User: The target is a HIT domain-containing protein from Alphaproteobacteria.

Target sequence: MARFDLDERLDADTLPGGMLQLCMLRVMDDARFDWIVMVPRRAGLSELHDLPPPLRAILMEEIVGVSDRLKAATAAKKINVAMFGNMVPQLHIHVIARHENDAAWPGGAVGFGTRAPMDEAARKEKLDRLMPVLRPGLNTGSPSALF

Starting binder sequence: DISFFSEAIEKRIAEYLAELMKNNPEAKKEMERAAKEDPELAKLLKLIEKYYKKGDSKKFRRYARKFLTQLALVDDDFFKFLR

Computed backbone of the complex, before any changes:
Amino acid sequence: MARFDLDERLDADTLPGGMLQLCMLRVMDDARFDWIVMVPRRAGLSELHDLPPPLRAILMEEIVGVSDRLKAATAAKKINVAMFGNMVPQLHIHVIARHENDAAWPGGAVGFGTRAPMDEAARKEKLDRLMPVLRPGLNTGSPSALF
Amino acid sequence: DISFFSEAIEKRIAEYLAELMKNNPEAKKEMERAAKEDPELAKLLKLIEKYYKKGDSKKFRRYARKFLTQLALVDDDFFKFLR
């Protein structure tokens, strides 16, 4: 049975954000943007069309849920959703809160400039701000407590 | 919660699973094998059966979606039938 492993470059550039039913959530380690990376937890996925129809439907619902909650949590002007696989072939989806005063407006954030890694305090602050909102209750129906 | 899965999407997924089980004996056999070996799949299958018998179609479909997704994530042989 093939195991799902996060691509090494994605792992290096992002912070753990938890799990939805299909996707692992990662938070880009970048002070410039509130930026989520969603990774469907299935080995061997590189293209969107590698997902069979029922899983594509589930993926879209998860993307929409993350988009909606991220916009609310950040008061973003827009949410950008993008998929790029030229450097990291593992299927992953960028969901990025955009503001008119952000570093890249009105252009795209993916590939813009140089990532600005955060220190540990800033990483913790961002995870504490975003993750409770982006992970709706598990089978228990509530956002999880810290355990 | 409502923000991730609409009732319409869960209905579509439950119908997909039911049609697959009806028309593909090998997929059904693999699903049954996996549910015997994975406690989470077994739990979800019991919940599907419970709410089907009760006529609670919303919960039945929700657990069918959870079951399909979990099975597709953990069982490579089943995943191959989802085309």

Nothing here is measured in a lab: every structure and every effect is a computed prediction.

The first swap is isoleucine 13 to methionine, in the binder's first helix, where Ile13 rests against the target's Ile58. Is the mutant predicted to hold onto the target as well as before?

Expert: No, it is predicted to hold on far less well. The model cannot place it on the target with confidence, so there are no new contacts to read. A compact, branched side chain may suit this spot better than a long, flexible one. The starting design remains the template, the best design so far, on which the next swap is made.

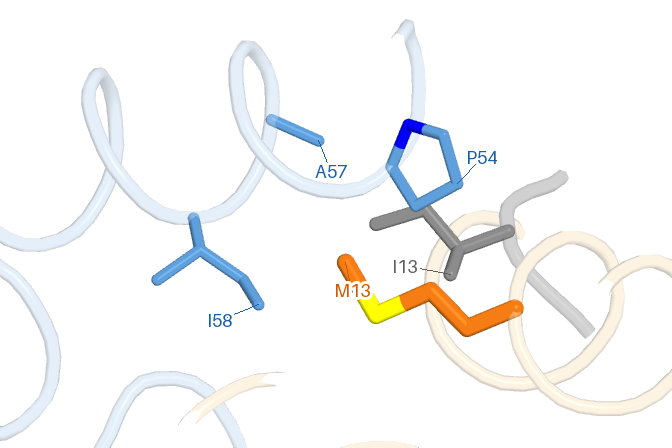
Isoleucine 13 to methionine near the target's Pro54, Ala57 and Ile58, with the old side chain gray, the new one orange and target residues blue. Only one of the repeated predictions is pictured each time, with dashes for its possible hydrogen bonds; some don't hold up in repeat predictions, and the text doesn't count them.

User: In the same helix, the binder's Tyr16 lies against the target's Pro54. What is the expected binding outcome of tyrosine 16 to histidine?

Expert: Probably improved binding. His16 still lies against Pro54, and the binder's Leu82 now reaches that proline too, while its Arg65 leaves the target's Ile58. Flat rings pack well against proline, and the smaller one may let the binder settle more closely around it. This mutant becomes the template.

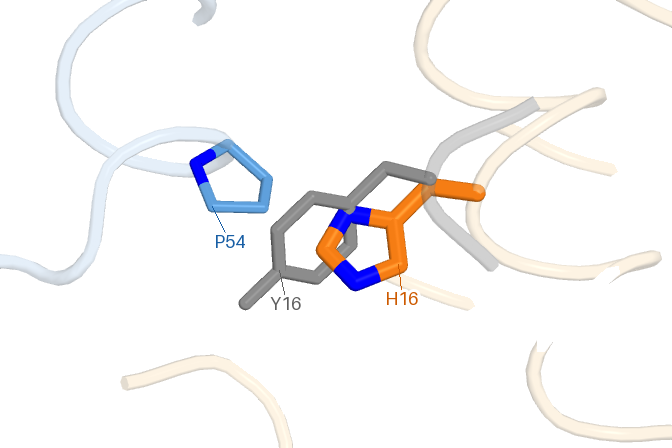
Tyrosine 16 to histidine, beside the target's Pro54.

User: With His16 in place, the binder's Ile13 touches both Pro54 and Ile58 of the target. Does isoleucine 13 to methionine improve or worsen predicted binding here?

Expert: It worsens it greatly, again leaving no reliable model of the complex. The same result in two backgrounds suggests that this site depends on isoleucine's shape as well as its hydrophobicity. The template keeps Ile13.

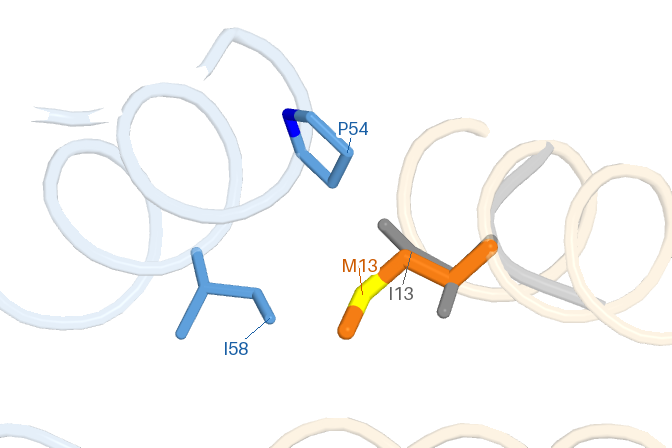
Isoleucine 13 to methionine, overlaid on the template's pose, with the target's Pro54 and Ile58.

User: Asp76, in the binder's fifth helix, forms a salt bridge with the target's Arg42. Tell me what aspartate 76 to serine does to predicted affinity.

Expert: It lowers it sharply. Ser76 makes only a backbone hydrogen bond with Arg42. The binder's Asp75 takes up the salt bridge, while its Thr69 and Leu73 lose hold of the target's Ile58 and Leu22, respectively. Apparently a negative charge one position away is a poor substitute, and Asp76 stays.

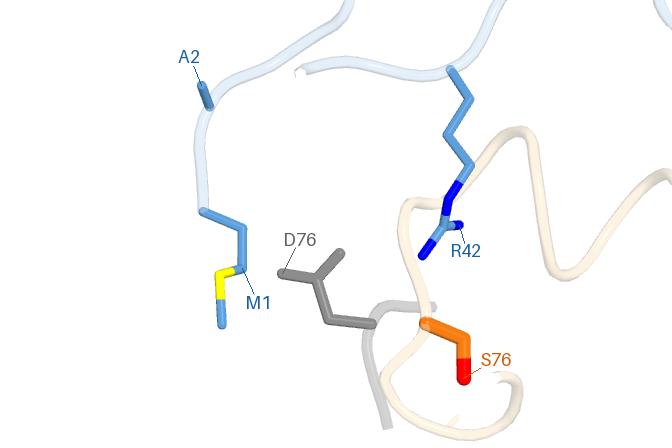
Aspartate 76 to serine, with the target's Met1, Ala2 and Arg42.

User: Phe4, in the binder's N-terminal loop, nestles among the target's Leu20, Glu62, Gly65, Val66 and Arg69. If phenylalanine 4 to tyrosine went in, would the modelled complex be more or less stable?

Expert: More stable, by the prediction. Tyr4 keeps all that packing and adds a hydrogen bond to the backbone of the target's Leu134. The binder's Phe5 also gains contact with the target's Gln21. The likely advantage is that the same ring now carries a hydroxyl within reach of a partner. Tyr4 joins His16 in the template.

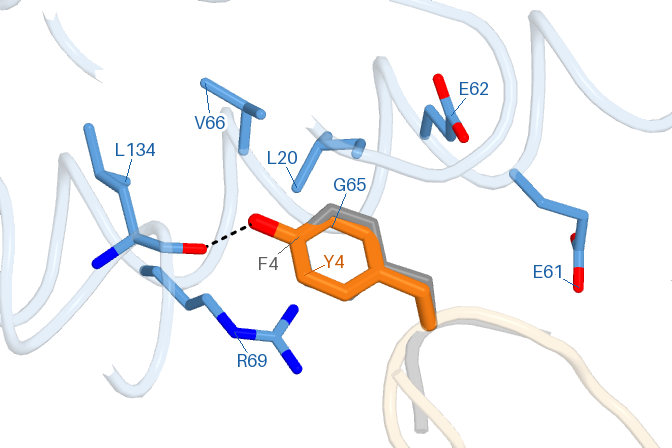
Phenylalanine 4 to tyrosine, among the target's Leu20, Glu62, Gly65, Val66, Arg69 and Leu134.

User: Ala72, in the binder's fourth helix, touches the target's Leu55 and makes a backbone hydrogen bond with its Arg42. With alanine 72 to arginine, is the binder expected to hold on as well as before?

Expert: No, the predicted hold is much weaker, and no dependable bound arrangement emerges. Alanine's methyl group seems to sit where the proteins come very close, leaving little room for a long, charged side chain. Ala72 stays.

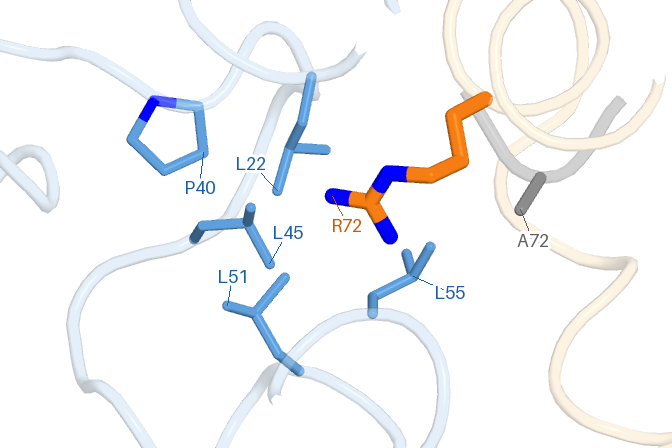
Alanine 72 to arginine, overlaid on the template's pose, with the target's Leu22, Pro40, Leu45, Leu51 and Leu55.

User: The binder's His16 rests on the target's Pro54. What is the expected outcome of histidine 16 to alanine?

Expert: Probably much diminished binding. Ala16 makes no lasting contact with the target. The binder's Ile13 also loses Pro54, and its Phe5 loses the target's Gln21 and Glu62. A methyl group is presumably too short to cover the proline, so the template retains His16.

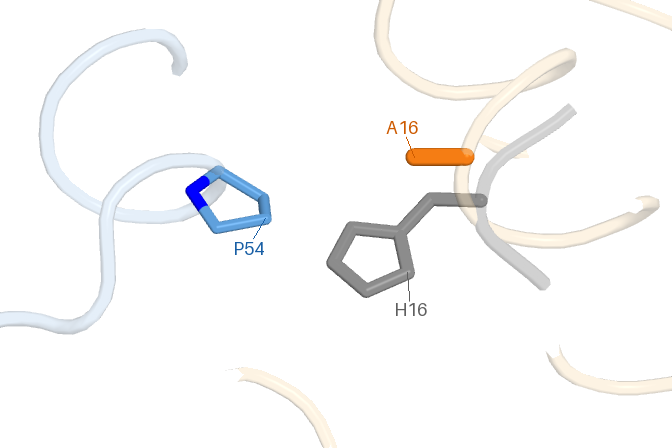
Histidine 16 to alanine, beside the target's Pro54.

User: Phe79, in the binder's fifth helix, sits against the target's Arg42, Pro52 and Leu55. Can you tell me whether phenylalanine 79 to leucine improves or worsens predicted binding?

Expert: It worsens it considerably. Leu79 touches the same three residues, so the local contacts alone do not explain the drop, though the binder's distant Tyr4 loses the target's Glu62 and Val66. A broad aromatic face may fill this site in a way leucine cannot. Phe79 is kept.

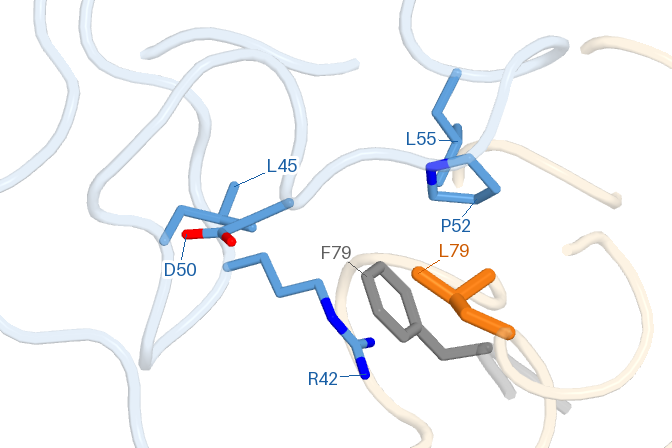
Phenylalanine 79 to leucine, with the target's Arg42, Leu45, Asp50, Pro52 and Leu55.

User: Tyr63, in the binder's fourth helix, has no consistent contact with the target. What does tyrosine 63 to leucine do to computed affinity?

Expert: It leaves it about unchanged. Leu63 also stays off the target, which probably explains the tolerance. Elsewhere the binder's Ser3 gains a backbone hydrogen bond with the target's Arg69, without evident benefit. The template stays as it is.

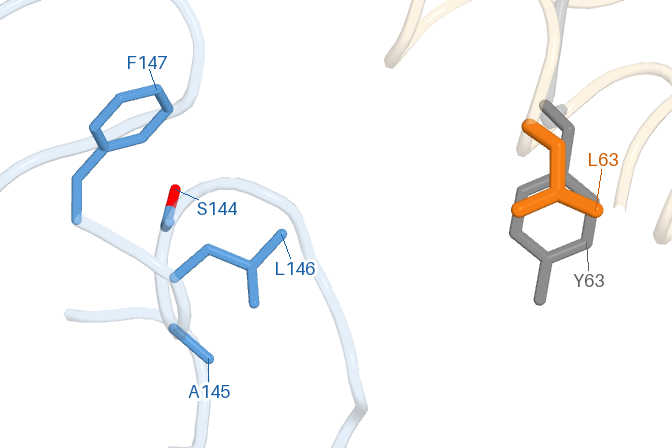
Tyrosine 63 to leucine, with the target's Ser144, Ala145, Leu146 and Phe147.

User: Asp75, in the loop before the binder's fifth helix, only grazes the target's Arg42. Would aspartate 75 to serine make the modelled complex more or less stable?

Expert: Less stable in the prediction, though the drop is milder than with serine at position 76. Ser75 still just brushes Arg42, and the small gains and losses elsewhere give no clear explanation. A second negative charge near that arginine may help even without a steady salt bridge. Asp75 remains.

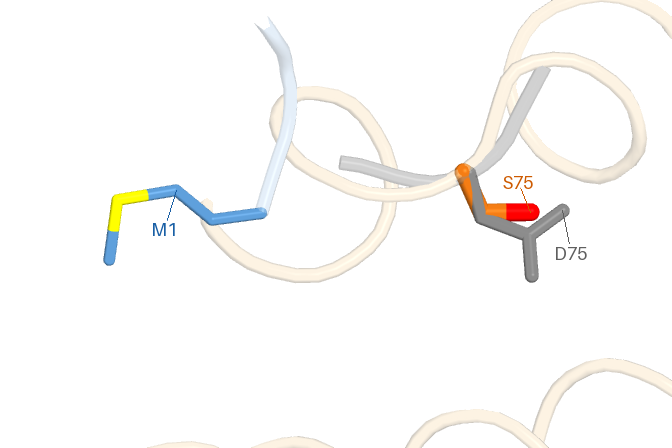
Aspartate 75 to serine, with the target's Met1.

User: Back at the binder's Phe79, which covers the target's Arg42, Pro52 and Leu55, is the phenylalanine 79 to glycine mutant predicted to hold on as well as the template?

Expert: No, its predicted hold is far poorer, and the model finds no convincing way to seat it. Glycine removes the whole side chain and tends to loosen helices, and either effect could contribute. The template is unchanged.

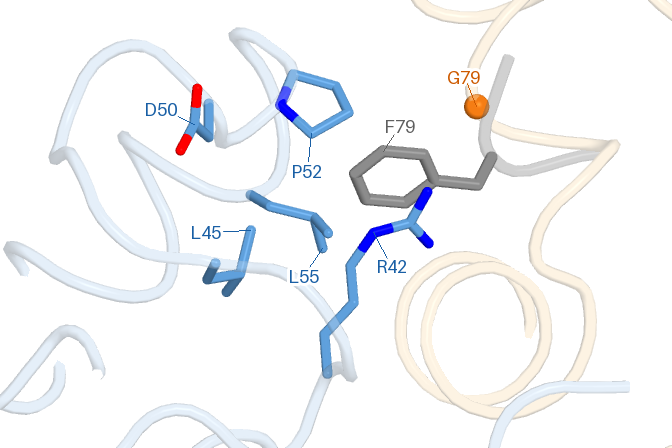
Phenylalanine 79 to glycine, with the target's Arg42, Leu45, Asp50, Pro52 and Leu55.

User: What binding outcome is expected from histidine 16 to isoleucine, where the binder's ring meets the target's Pro54?

Expert: Probably much weaker binding. Ile16 does touch Pro54, but the binder's Tyr4 loses the target's Val66, and its Phe5 loses Gln21 and Glu62. Histidine and tyrosine both offer a flat ring, which alanine and isoleucine lack, so shape seems to matter beyond simply reaching the proline. His16 stays.

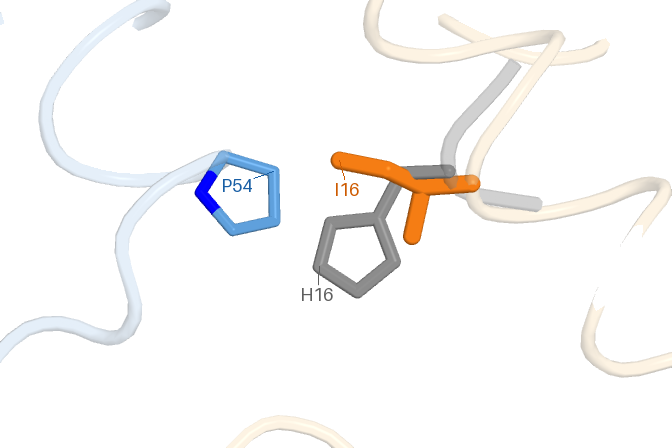
Histidine 16 to isoleucine, beside the target's Pro54.

User: Arg62, in the binder's fourth helix, makes no persistent contact with the target. Does arginine 62 to lysine improve or worsen predicted binding?

Expert: Neither; it looks neutral. Lys62 makes no persistent contact either. Keeping a positive charge at a position outside the interface presumably changes little, and the template keeps Arg62.

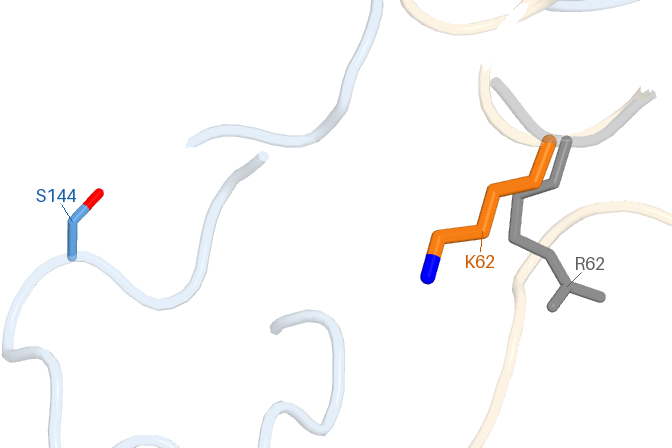
Arginine 62 to lysine, with the target's Ser144.

User: The binder's Ala72 lies against the target's Leu55 and has a backbone hydrogen bond with its Arg42. Tell me what alanine 72 to asparagine does to predicted affinity.

Expert: It lowers it steeply, and the mutant's position on the target becomes uncertain. Asparagine is much smaller than arginine, but still larger and more polar than alanine. Together the two mutants suggest a tight, nonpolar spot, although they cannot separate size from polarity. Ala72 stays in the template.

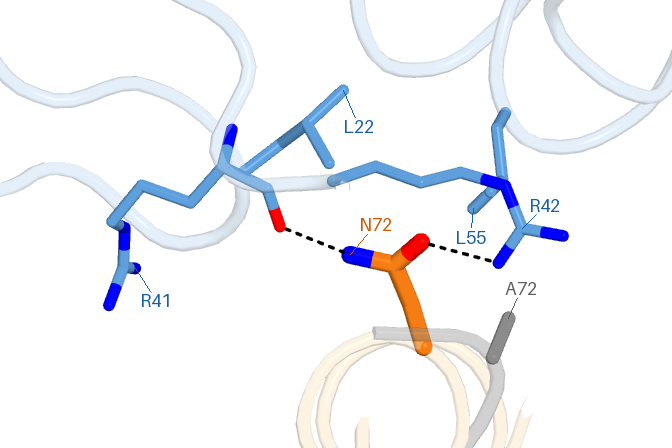
Alanine 72 to asparagine, with the target's Leu22, Arg41, Arg42 and Leu55.

User: Phe5, in the binder's N-terminal loop, contacts the target's Gln21, Ile58, Glu61 and Glu62. If phenylalanine 5 to tyrosine went in, would the modelled complex be more or less stable?

Expert: It is predicted to be more stable. Tyr5 still packs against Ile58 and Glu62, though no longer Glu61, and forms hydrogen bonds with Glu62 and the backbone of Gln21. The binder's Ile9 also picks up the target's Ala57. As at position 4, the added hydroxyl appears to satisfy polar groups bordering the ring. Tyr5 is carried into the template alongside Tyr4 and His16.

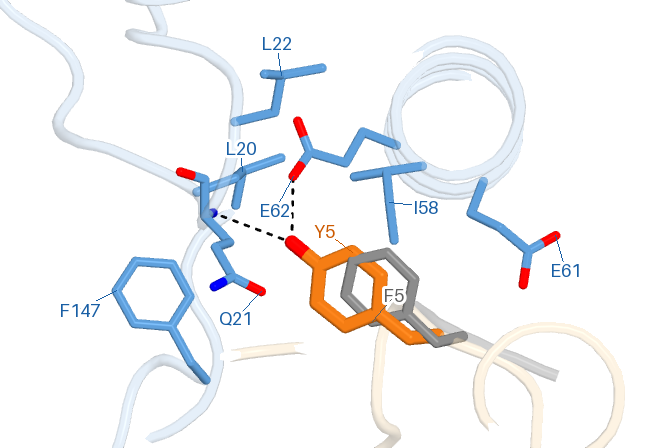
Phenylalanine 5 to tyrosine, among the target's Leu20, Gln21, Leu22, Ile58, Glu61, Glu62 and Phe147.

User: Arg83, at the binder's C-terminus, makes only glancing contact with the target's Pro52. With arginine 83 to phenylalanine, is the binder expected to hold on as well as before?

Expert: No, it is expected to hold on much less well. Phe83 lands on the target's Pro54, while the binder's His16 loses that proline and its Leu82 loses Pro52. The binder's Lys80 also comes close to the like-charged Arg42 of the target. The new ring seems to compete with His16 and disturb the fit, so Arg83 is retained.

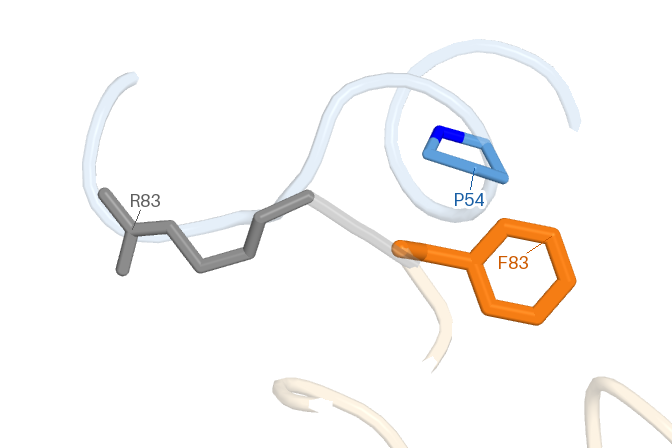
Arginine 83 to phenylalanine, with the old binder overlaid on the new pose, beside the target's Pro54.

User: What is the expected outcome of phenylalanine 79 to histidine, at the binder's contact with the target's Arg42, Pro52 and Leu55?

Expert: Probably greatly diminished binding. His79 touches Arg42 and hydrogen bonds to it, but gives up Pro52 and Leu55. The binder's Asp76 loses its salt bridge and turns to the target's Met1 and Ala2. With leucine, glycine and histidine all faring poorly, the site appears to need a ring that is both large and nonpolar. Phe79 stays.

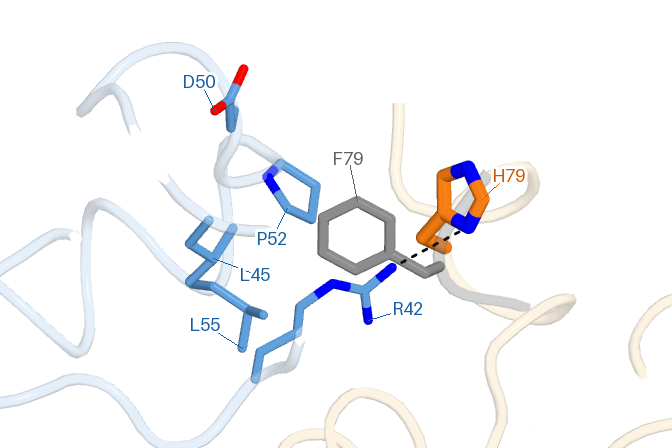
Phenylalanine 79 to histidine, with the target's Arg42, Leu45, Asp50, Pro52 and Leu55.

User: The binder's Asp76 pairs with the target's Arg42. Can you tell me whether aspartate 76 to tryptophan improves or worsens predicted binding?

Expert: It worsens it by a wide margin. Trp76 leans on the target's Met1, and the salt bridge is gone. Since both small serine and bulky tryptophan do badly, the missing negative charge is the likely common cause. The template keeps Asp76.

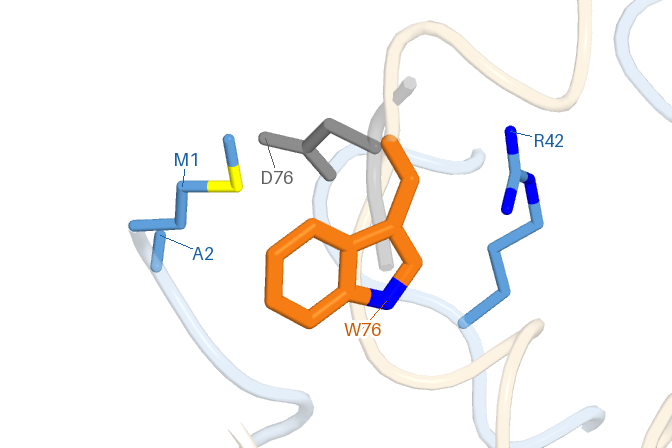
Aspartate 76 to tryptophan, with the target's Met1, Ala2 and Arg42.

User: Asp1, at the binder's N-terminus, touches the target's Pro136. What does aspartate 1 to serine do to computed affinity?

Expert: It leaves it essentially unchanged. Ser1 drops the Pro136 contact and only skims the target's Arg69 and Gly137. Chain ends are often mobile, so that contact probably contributes little. The template keeps Asp1.

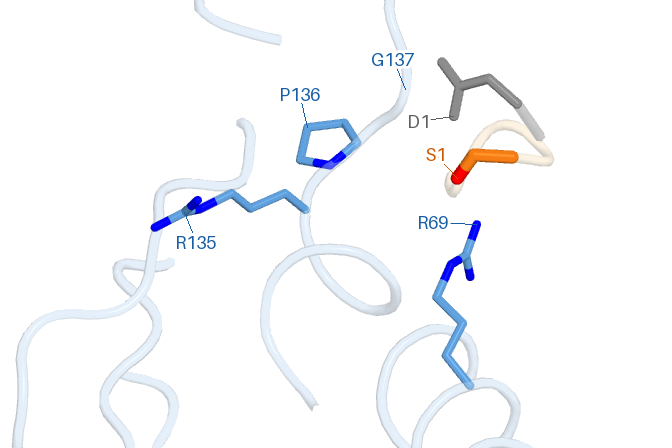
Aspartate 1 to serine, with the target's Arg69, Arg135, Pro136 and Gly137.

User: Which design comes out best overall, and what does this target want from a binder?

Expert: The best combines tyrosine 16 to histidine, phenylalanine 4 to tyrosine and phenylalanine 5 to tyrosine. It is predicted to bind far better than the starting design, with a confidently modelled interface.

Final binder sequence: DISYYSEAIEKRIAEHLAELMKNNPEAKKEMERAAKEDPELAKLLKLIEKYYKKGDSKKFRRYARKFLTQLALVDDDFFKFLR

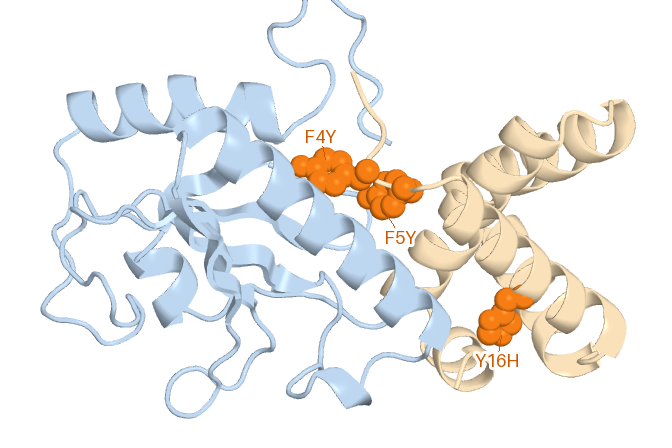
The whole final complex, with the target pale blue, the binder pale orange and the side chains that differ from the start as orange spheres.

The predictions favor tyrosines at binder positions 4 and 5, where the rings pack against the target and the hydroxyls can reach its Glu62 and the backbone of Leu134 and Gln21. Around the target's Pro54 and Ile58, they favor isoleucine at binder position 13 and a flat ring at 16, with histidine ahead of tyrosine. Around the target's Arg42, Pro52 and Leu55, they favor a small alanine at 72, phenylalanine at 79 and aspartate at 76 for the salt bridge, supported by another aspartate at 75.

Binder positions 1, 62 and 63 each tolerate the one swap tried. The predictions argue against methionine at 13, losing the ring at 16, larger polar side chains at 72, removing the charge at 75 or 76, smaller or more polar residues at 79, and a ring at 83 that competes for the target's Pro54.